Antibody recognition of a BadM/Rrf2 family regulator

The target is a BadM/Rrf2 family transcriptional regulator from Rhizobiaceae.

Target sequence: MEWTIHCCVTLAALPRSEFLSTRELAELYGLPKEYLSKAMQALSRARLLDKAMGPTGGYRLARPDSDINVLDIVEAIEGRAPLFTGTGLGRRSNERSDEGPDCPLNQVMMRADEAWRKVMREVTIKDLRLSAENKGQGS

Starting antibody Fv, with heavy and light chains each numbered sequentially: VH: EVQLVQSGAEVKKPGSSVKVSCKASGYTYPIDYIHWVRQAPGQGLEWIGEIILGIAKTKYNQKFKDRATLTVDKSTSTAYMELSSLRSEDTAVYYCARIQALTGSYGFDVWGQGTLVTVSS VL: DIQMTQSPSSVSASVGDRVTITCKASQSIGTDLAWYQQKPGKSPKLLIYKVGNLYSGVPSRFSDSGSGTDFTLTISSLQPEDFATYFCQQSYSLPLTFGGGTKVEIK

Folding the sequences together gives this model.
């Protein structure tokens, strides 16, 4: 997940005419190409990346970096299903309807999921790029 | 801080090649660009090409595409510009310059000191 | 290629004068323009990038304006260290291109 977000920040920092391939992105970060390939395809399917075909092709952001938030990336990679509701500890043995419609543990987990999603929705790729710029520009 | 230090002046004959080095010291980001720009005596600036440091990806001014080669040695943080088939009109000061990609700007914020290349018979 | 035309080619001025340099692009470049200062025998120095963004350490007497094709650099009160040649540069498309330069000289 973190490297996928780093790739999006990298792509956001480049001129709109510049596309980077999965191999080029993997080389920048010293990662196996296969590690990024699934992530880049998922982002392209979610229309977060433009893809250019051919030997000089690759990826770039499909929209301005101010219009792409961290939640968009997470949902493109991991899906939109709530992390804590209906999917987790004891889900098969604790999914009986006789525990009531609003189990206190489920309510806490739903509020945590909503809070977590709110935080990620508020941070854009532009915000992350500018934070990285400030660290680099001071040197 | 980033500094770019270039190799020394060279005198070349027409038809030969020159290879100018540009050593980066200090912190650079892998997607930062090194650009090569030249300035003939008493003239303006002319862009030769660019290279992305972390992946050695190049783009060239079409004017130089057949004669210029940009490379990078990541282990020494050194970029190189080689210009072949030299002519007298290639006499110029050759600069390397950096663009810091994360700023989203496209300004050359760090320049090498320049390398005078003189082409004469 | 986008041609960048600077004017004037030179200007004679005194300390304290307001100096304005113009730069015209052969096609629209939005605000993708930078200004550089160069002294004899020295490398260029970045002054301003993407119109209105003063580079770190550059005095506030330097400013620029414009968008599209017509741009200006202004030195509000010329100082002795400002006698130099000034270049504009477009960053909109490759190849990157520079204006021909404007030499600011002591009157």
């Amino acid at each position: 997940m973190e490297w996928t977000i780093h790739c999006c920040v990298t792509l956001a920092a480049l001129p709109r005419s510049e596309f980077l391939s999965t191999r080029e992105l993997a080389e920048l970060y010293g990662l196996p190409k296969e590690y990024l390939s699934k992530a880049m395809q998922a982002l392209s399917r979610a229309r977060l990346l433009d893809k250019a075909m051919g030997p000089t092709g690759g990826y770039r952001l499909a929209r301005p970096d101010s219009d792409i938030n961290v939640l968009d990336i997470v949902e493109a990679i991991e899906g939109r299903a709530p992390l804590f509701t209906g999917t987790g500890l004891g889900r098969r043995s604790n999914e009986r309807s006789d525990e009531g419609p609003d189990c206190p543990l489920n309510q806490v987990m739903m509020r945590a999921d909503e809070a977590w999603r709110k935080v990620m929705r508020e941070v854009t790729i532009k915000d992350l790029r500018l934070s990285a710029e400030n660290k680099g520009q001071g040197s | 801080e980033v500094q770019l230090v270039q190799s020394g002046a060279e005198v070349k004959k027409p038809g030969s090649s020159v290879k100018v080095s540009c050593k980066a010291s200090g912190y650079t980001y892998p997607i930062d660009y090194i650009h090569w720009v030249r300035q003939a005596p008493g003239q303006g600036l002319e862009w030769i090409g660019e290279i992305i440091l972390g992946i050695a990806k190049t783009k060239y001014n079409q004017k130089f595409k057949d004669r210029a080669t940009l490379t990078v040695d990541k282990s020494t943080s050194t970029a190189y510009m080689e210009l072949s088939s030299l002519r007298s009109e290639d006499t110029a000061v050759y600069y390397c310059a950096r663009i810091q990609a994360l700023t989203g700007s496209y300004g050359f914020d760090v320049w090498g000191q320049g390398t005078l290349v003189t082409v004469s018979s | 290629d986008i041609q960048m035309t600077q004017s004037p080619s030179s200007v004679s001025a005194s300390v304290g004068d307001r100096v304005t340099i113009t730069c015209k692009a052969s096609q629209s470049i939005g605000t993708d323009l930078a200004w550089y200062q160069q002294k004899p025998g020295k490398s260029p120095k970045l002054l301003i990038y993407k119109v209105g963004n003063l580079y770190s350490g550059v005095p506030s007497r330097f400013s620029d304006s414009g968008s599209g094709t017509d741009f200006t650099l202004t030195i509000s009160s010329l100082q002795p260290e400002d006698f130099a040649t000034y270049f504009c540069q477009q960053s909109y498309s490759l190849p990157l291109t520079f204006g021909g330069g404007t030499k600011v000289e002591i009157k």

All structures and binding changes described here are computational predictions, not experimental observations.

1. Heavy Ile52Phe, Lys57Arg and Gln100Pro together are expected to reduce affinity greatly. In the starting design, heavy Ile52 rests against target Glu18, heavy Lys57 forms salt bridges with target Glu18 and Glu24, and heavy Gln100 only grazes the target. The mutant cannot be placed reliably, so its contacts are unknown, and no single replacement can be blamed. The starting design remains the incumbent.

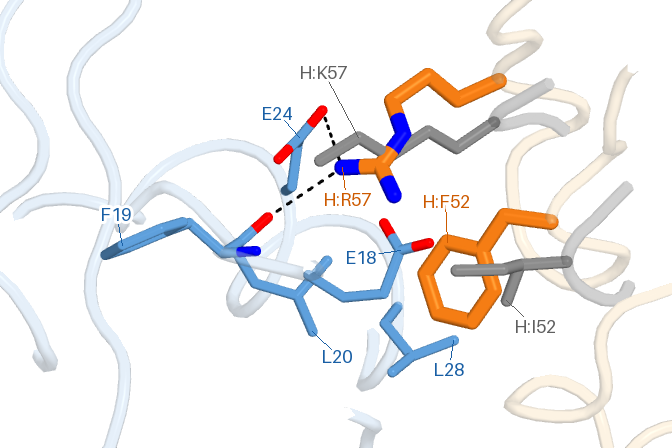
Heavy Ile52Phe and Lys57Arg near target Glu18, Phe19 and Glu24, with old side chains gray, new ones orange and target residues blue. Dashes in these pictures mark polar contacts in a single prediction; the text goes by what most predictions agree on, which may be fewer bonds.

2. Heavy Gly54Ile is predicted to be harmful. This CDR-H2 glycine lies just within reach of target Glu27 and Leu28. A branched side chain may crowd that surface or strain the loop, but the mutant's position is too uncertain to show either effect.

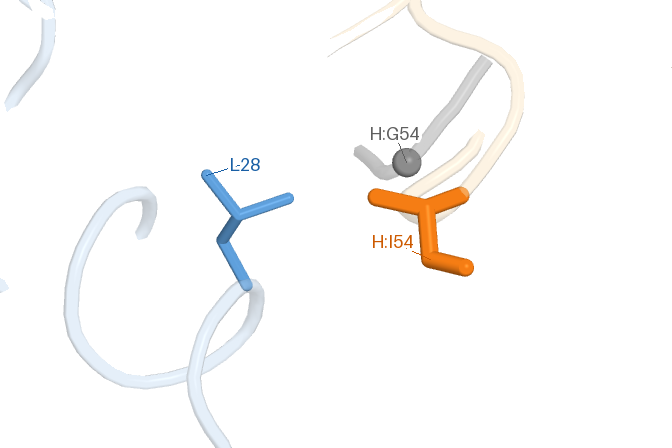
Heavy Gly54Ile beside target Leu28.

3. With heavy Leu102Val, predicted binding is reduced. The CDR-H3 leucine lies against target Arg129, Ala132 and Glu133, and its backbone hydrogen-bonds to that arginine. Valine is one carbon shorter and may cover this helical surface less well, although there is no dependable model of its contacts.

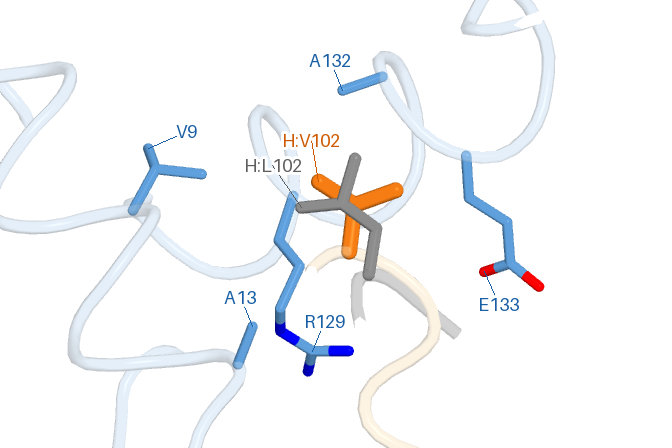
Heavy Leu102Val with target Arg129, Ala132 and Glu133.

4. Heavy Gly104Gln is expected to enhance affinity. The CDR-H3 glycine hardly reaches target Arg129. Glutamine hydrogen-bonds to target Asp65, Arg129 and the backbone of Ala12, and lies against Ala13 and Arg129. Heavy Tyr106 also gains a hydrogen bond to the target Ala13 backbone. An amide can both donate and accept hydrogen bonds, which probably suits a site bearing opposite charges. This mutant becomes the incumbent.

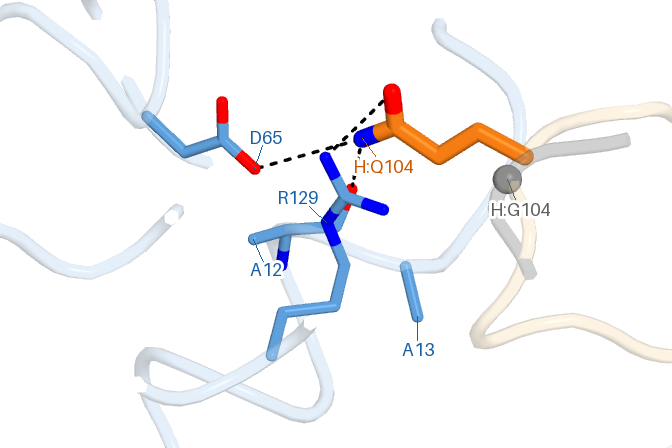
Heavy Gly104Gln among target Ala12, Ala13, Asp65 and Arg129.

5. Heavy Leu102Ile leaves predicted binding essentially unchanged. Isoleucine keeps the backbone hydrogen bond to target Arg129 and the contacts with Ala132 and Glu133. It adds packing against the arginine, while heavy Ile31 loses contact with target Leu14. The two isomers seem to offer equivalent nonpolar bulk, and the incumbent keeps leucine.

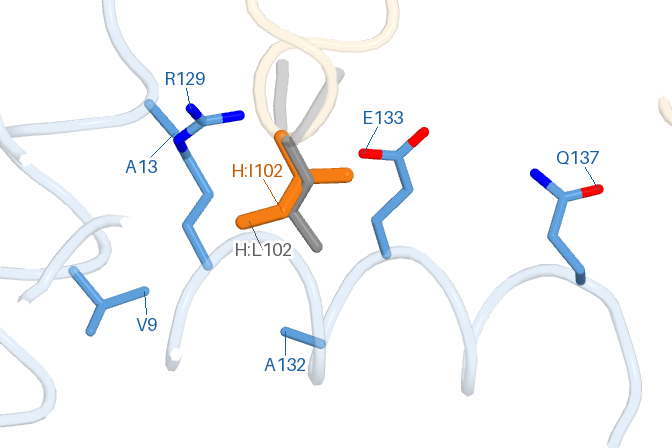
Heavy Leu102Ile with target Arg129, Ala132 and Glu133.

6. Heavy Tyr29Ser is predicted to stabilize the complex. The CDR-H1 tyrosine only brushes the target's own Tyr29 and Gln137, and serine makes no lasting contact. Heavy Ile31 also parts from target Leu14. These contacts do not explain the gain, though removing a bulky, little-used ring might let the loop settle. Serine joins heavy Gln104 in the new incumbent.

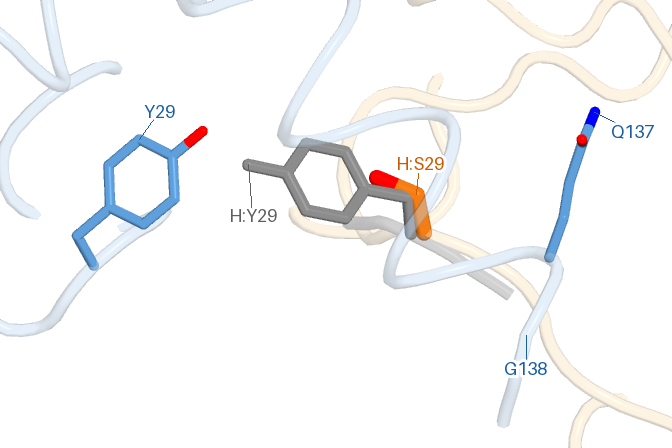
Heavy Tyr29Ser near target Tyr29, Gln137 and Gly138.

7. Heavy Lys57Arg, on its own, is expected to reduce affinity. Arginine preserves the CDR-H2 salt bridges to target Glu18 and Glu24 and the hydrogen bond to the Phe19 backbone, but not the packing against Glu24. Elsewhere, heavy Ile52 leaves target Glu18, and heavy Gln104 and Tyr106 lose hydrogen bonds to target Asp65 and the Leu14 backbone, respectively. The larger guanidinium group may keep its charge partners at the expense of the surrounding fit.

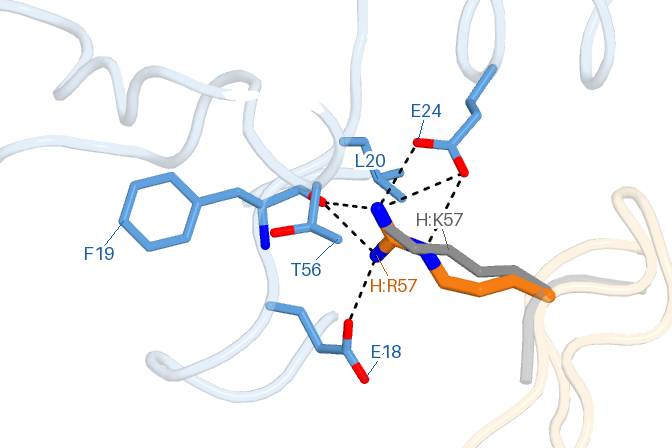
Heavy Lys57Arg with target Glu18, Phe19 and Glu24.

8. Heavy Leu102Val, now made in the incumbent carrying heavy Ser29 and Gln104, is predicted to destabilize the complex. Valine retains the backbone hydrogen bond to target Arg129 and the contact with Glu133, but no longer meets Ala132. Since isoleucine is tolerated and is also branched at its beta carbon, insufficient reach is a likelier cause than branching.

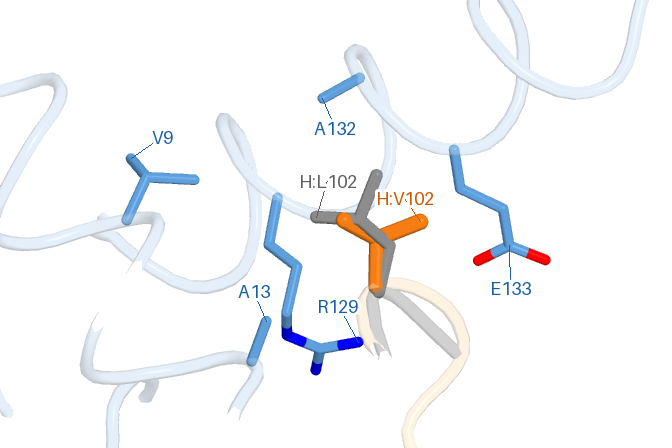
Heavy Leu102Val beside target Ala13, Arg129, Ala132 and Glu133.

9. Heavy Ile52Arg is predicted to be harmful. In CDR-H2, isoleucine's packing against target Glu18 gives way to a salt bridge, but heavy Lys57 loses its own bridge to that glutamate. Heavy Tyr33 also loses contact with target Leu14, as does heavy Ala101 with target Ala13. The arginine appears to compete for an acid that already has partners while disturbing nonpolar contacts.

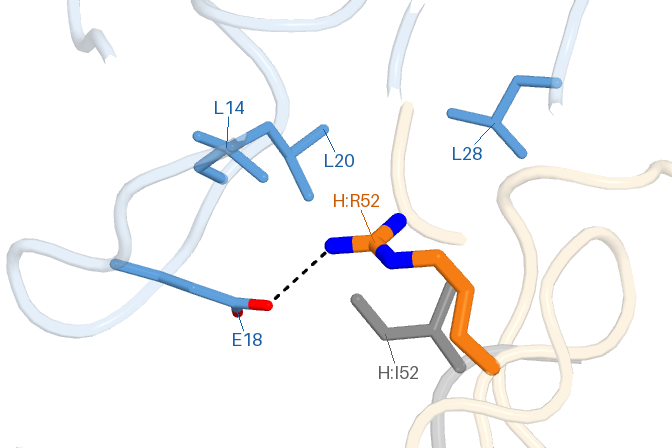
Heavy Ile52Arg near target Leu14, Glu18 and Leu20.

10. With heavy Tyr106Arg, predicted binding is about the same. Both CDR-H3 residues hydrogen-bond to the backbone of target Ala13 and Leu14 and lie against Pro15, although arginine gives up the packing against Leu14. This suggests that the hydrogen bonds matter more here than the aromatic ring. The incumbent retains tyrosine.

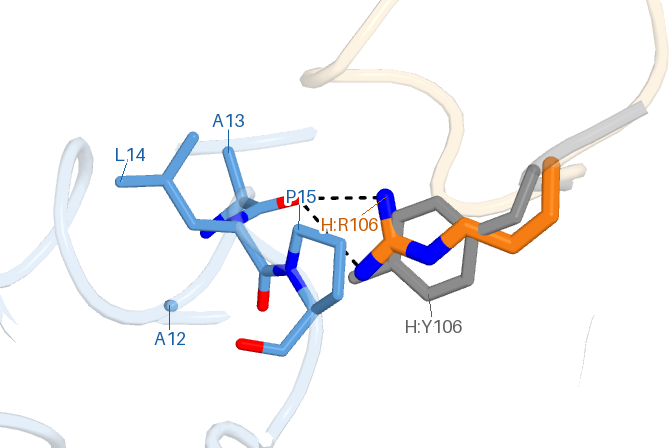
Heavy Tyr106Arg with target Ala13, Leu14 and Pro15.

11. Heavy Tyr33Ile, Gly54Arg and Gln104Tyr together are predicted to destabilize the complex severely. Heavy Tyr33 in CDR-H1 contacts target Leu14 and Pro15 and hydrogen-bonds to Glu18, whereas isoleucine finds no consistent partner. Heavy Tyr104 merely skims target Ala13, forfeiting glutamine's hydrogen bonds. Heavy Arg54 does gain packing against target Leu28 and a hydrogen bond to its backbone, but the antibody shifts, and heavy Ile52, Lys57 and Ala101 each lose an interaction. The lost polar network plausibly contributes, though the replacements cannot be judged separately.

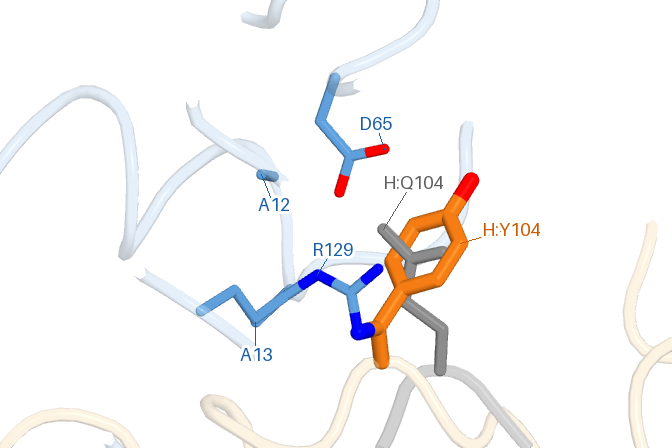
Heavy Gln104Tyr among target Ala12, Ala13, Asp65 and Arg129.

12. Heavy Tyr27Thr is predicted to be harmless, with no clear gain. The CDR-H1 tyrosine rests on target Gly136, which the smaller threonine scarcely reaches. That contact seems to contribute little, and the incumbent stands.

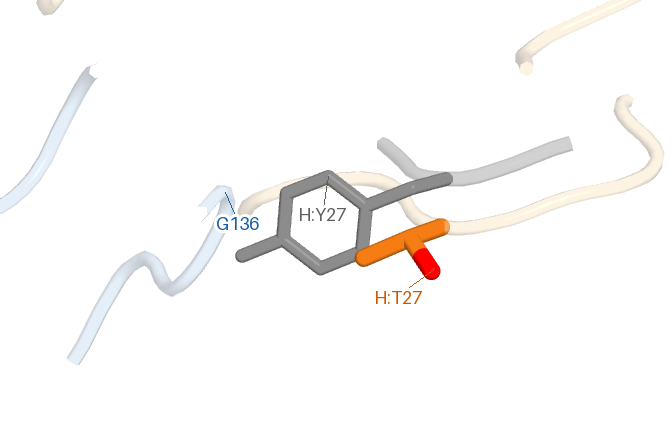
Heavy Tyr27Thr beside target Gly136.

13. Heavy Leu102Glu is expected to reduce affinity sharply. The backbone hydrogen bond to target Arg129 survives, but the side chain leaves target Ala132 and Glu133 for Ala13. Heavy Ala101 loses its contact with that alanine, and heavy Gln104 and Tyr106 lose hydrogen bonds to target Arg129 and the Ala13 backbone, respectively. A new hydrogen bond from the heavy Thr103 backbone to target Glu133 does not compensate. Repulsion from that glutamate and the cost of burying a carboxylate may both unsettle CDR-H3.

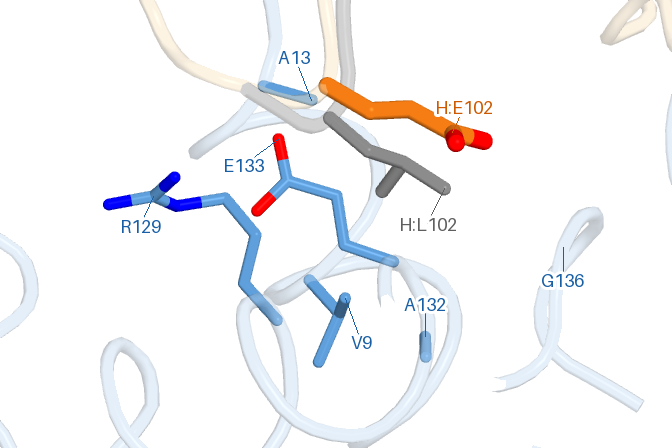
Heavy Leu102Glu with target Ala13, Arg129, Ala132 and Glu133.

14. With heavy Tyr33Phe, Ile52Met and Leu102Ile combined, predicted binding is improved. Heavy Phe33 gives up the hydrogen bond to target Glu18 and the contact with Pro15, lying instead against Leu14 and Glu18. Heavy Met52 exchanges target Glu18 for Leu14 and Leu20, while heavy Ile102 covers target Arg129 as well as Ala132 and Glu133. Target Glu18 loses its salt bridge with heavy Lys57 but gains packing from heavy Lys59. A better nonpolar match to the target leucines is a reasonable explanation, since heavy Leu102Ile alone is neutral in an earlier incumbent, but neither of the other replacements is tested singly. All three pass into the new incumbent.

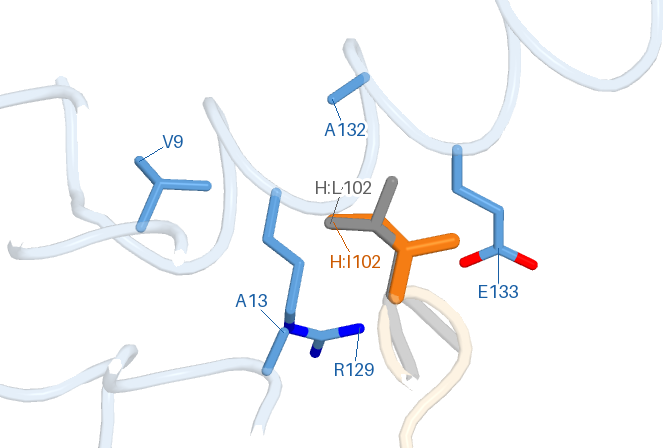
Heavy Leu102Ile near target Val9, Ala13, Arg129, Ala132 and Glu133.

15. Heavy Lys57Ile is predicted to be very harmful. Isoleucine still touches target Glu24, but has no ammonium group to form the salt bridge there or the hydrogen bond to the Phe19 backbone. Heavy Lys59 also loses its hold on target Ser17 and Glu18. New contacts from heavy Ile31, heavy Ile99 and light Leu94, to target Leu14, Pro15 and Ser17 respectively, do not make up the loss. Heavy Lys57 seems to anchor this polar part of the interface.

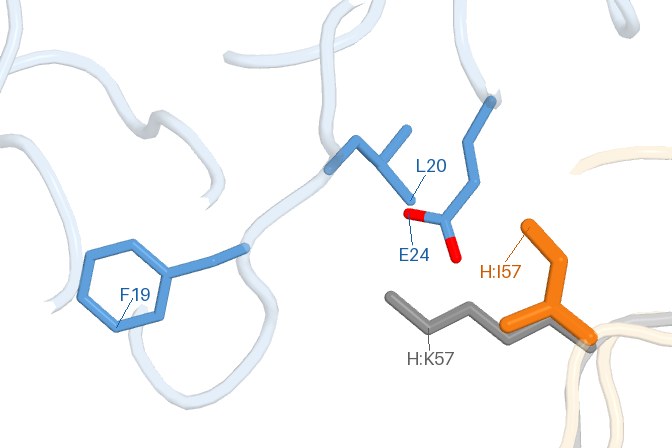
Heavy Lys57Ile with target Phe19, Leu20 and Glu24.

16. Heavy Pro30Met, Ile102Asn and Thr103Asp together reduce predicted binding. Heavy Met30 in CDR-H1 makes fuller contact with target Leu28, and light Tyr92 reaches target Arg16. However, heavy Asn102 trades packing on the target helix for Ala13, keeping its backbone hydrogen bond, and heavy Asp103 leaves target Glu133. Heavy Met52, Lys59 and Ala101 also lose contacts. The resemblance to heavy Leu102Glu suggests that polar side chains fit poorly there, but the cost cannot be assigned to one replacement.

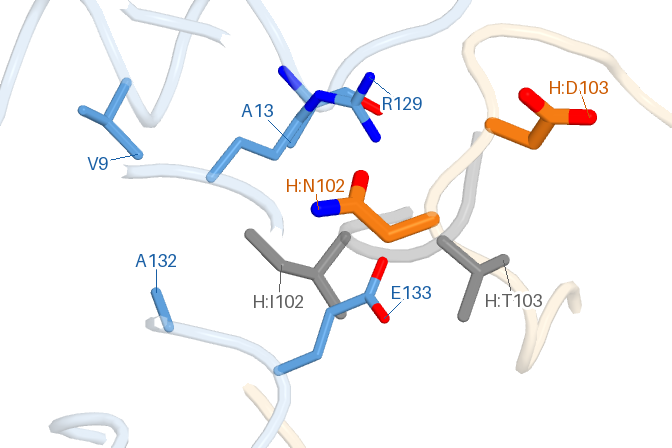
Heavy Ile102Asn and Thr103Asp near target Ala13, Arg129, Ala132 and Glu133.

17. Heavy Ala101Gly is predicted to destabilize the complex greatly. The CDR-H3 alanine sits against target Ala13, with which glycine makes only marginal contact, and heavy Met52 loses target Leu14. The effect is large for one methyl group, perhaps because glycine both leaves a gap and loosens the loop. The incumbent keeps alanine.

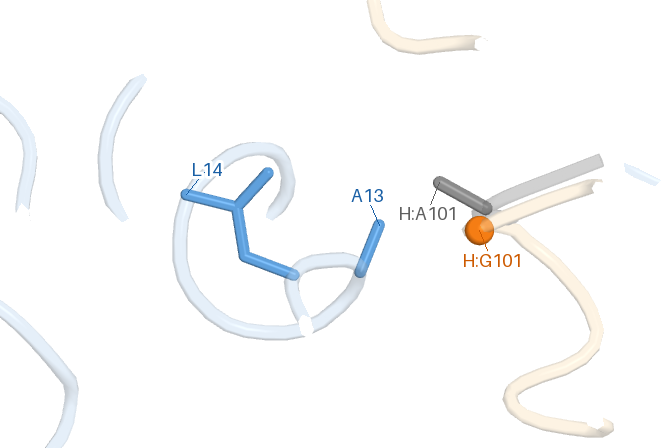
Heavy Ala101Gly beside target Ala13 and Leu14.

The best design overall is mutant 14, which carries heavy Tyr29Ser, Tyr33Phe, Ile52Met, Leu102Ile and Gly104Gln. Its predicted binding is greatly improved over the start, and its interface is modelled with confidence.

Final sequence: VH: EVQLVQSGAEVKKPGSSVKVSCKASGYTSPIDFIHWVRQAPGQGLEWIGEIMLGIAKTKYNQKFKDRATLTVDKSTSTAYMELSSLRSEDTAVYYCARIQAITQSYGFDVWGQGTLVTVSS VL: DIQMTQSPSSVSASVGDRVTITCKASQSIGTDLAWYQQKPGKSPKLLIYKVGNLYSGVPSRFSDSGSGTDFTLTISSLQPEDFATYFCQQSYSLPLTFGGGTKVEIK

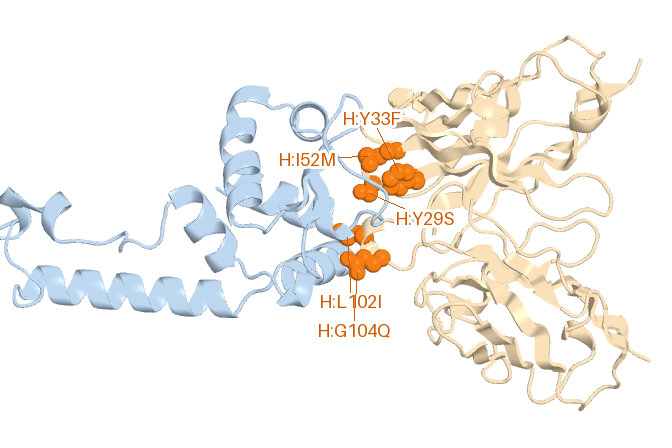
The whole final complex, with the target pale blue, the antibody pale orange and side chains that differ from the start as orange spheres.

The predictions favor an interface carried by the heavy chain. In CDR-H3 they favor alanine at heavy 101 against target Ala13, leucine or isoleucine at heavy 102 against target Ala132 and Glu133, and glutamine at heavy 104 to link target Ala12, Asp65 and Arg129. Heavy 106 accepts tyrosine or arginine, both of which hydrogen-bond to the target backbone at Ala13 and Leu14.

In the other heavy loops, the favored arrangement pairs heavy Lys57 with target Glu24 and the Phe19 backbone, and heavy Lys59, itself never varied, with target Glu18. Nonpolar side chains at heavy 33 and 52 cover target Leu14 and Leu20, with phenylalanine and methionine supported only as part of a combination. Serine is preferred to tyrosine at heavy 29, for reasons the contacts leave open.

The predictions argue against shortening heavy 101 or 102, placing an acid at heavy 102, and introducing arginine at heavy 52 or isoleucine at heavy 54. They also disfavor exchanging heavy Lys57 for isoleucine or even arginine, which suggests that this target needs a matching shape there as well as a positive charge.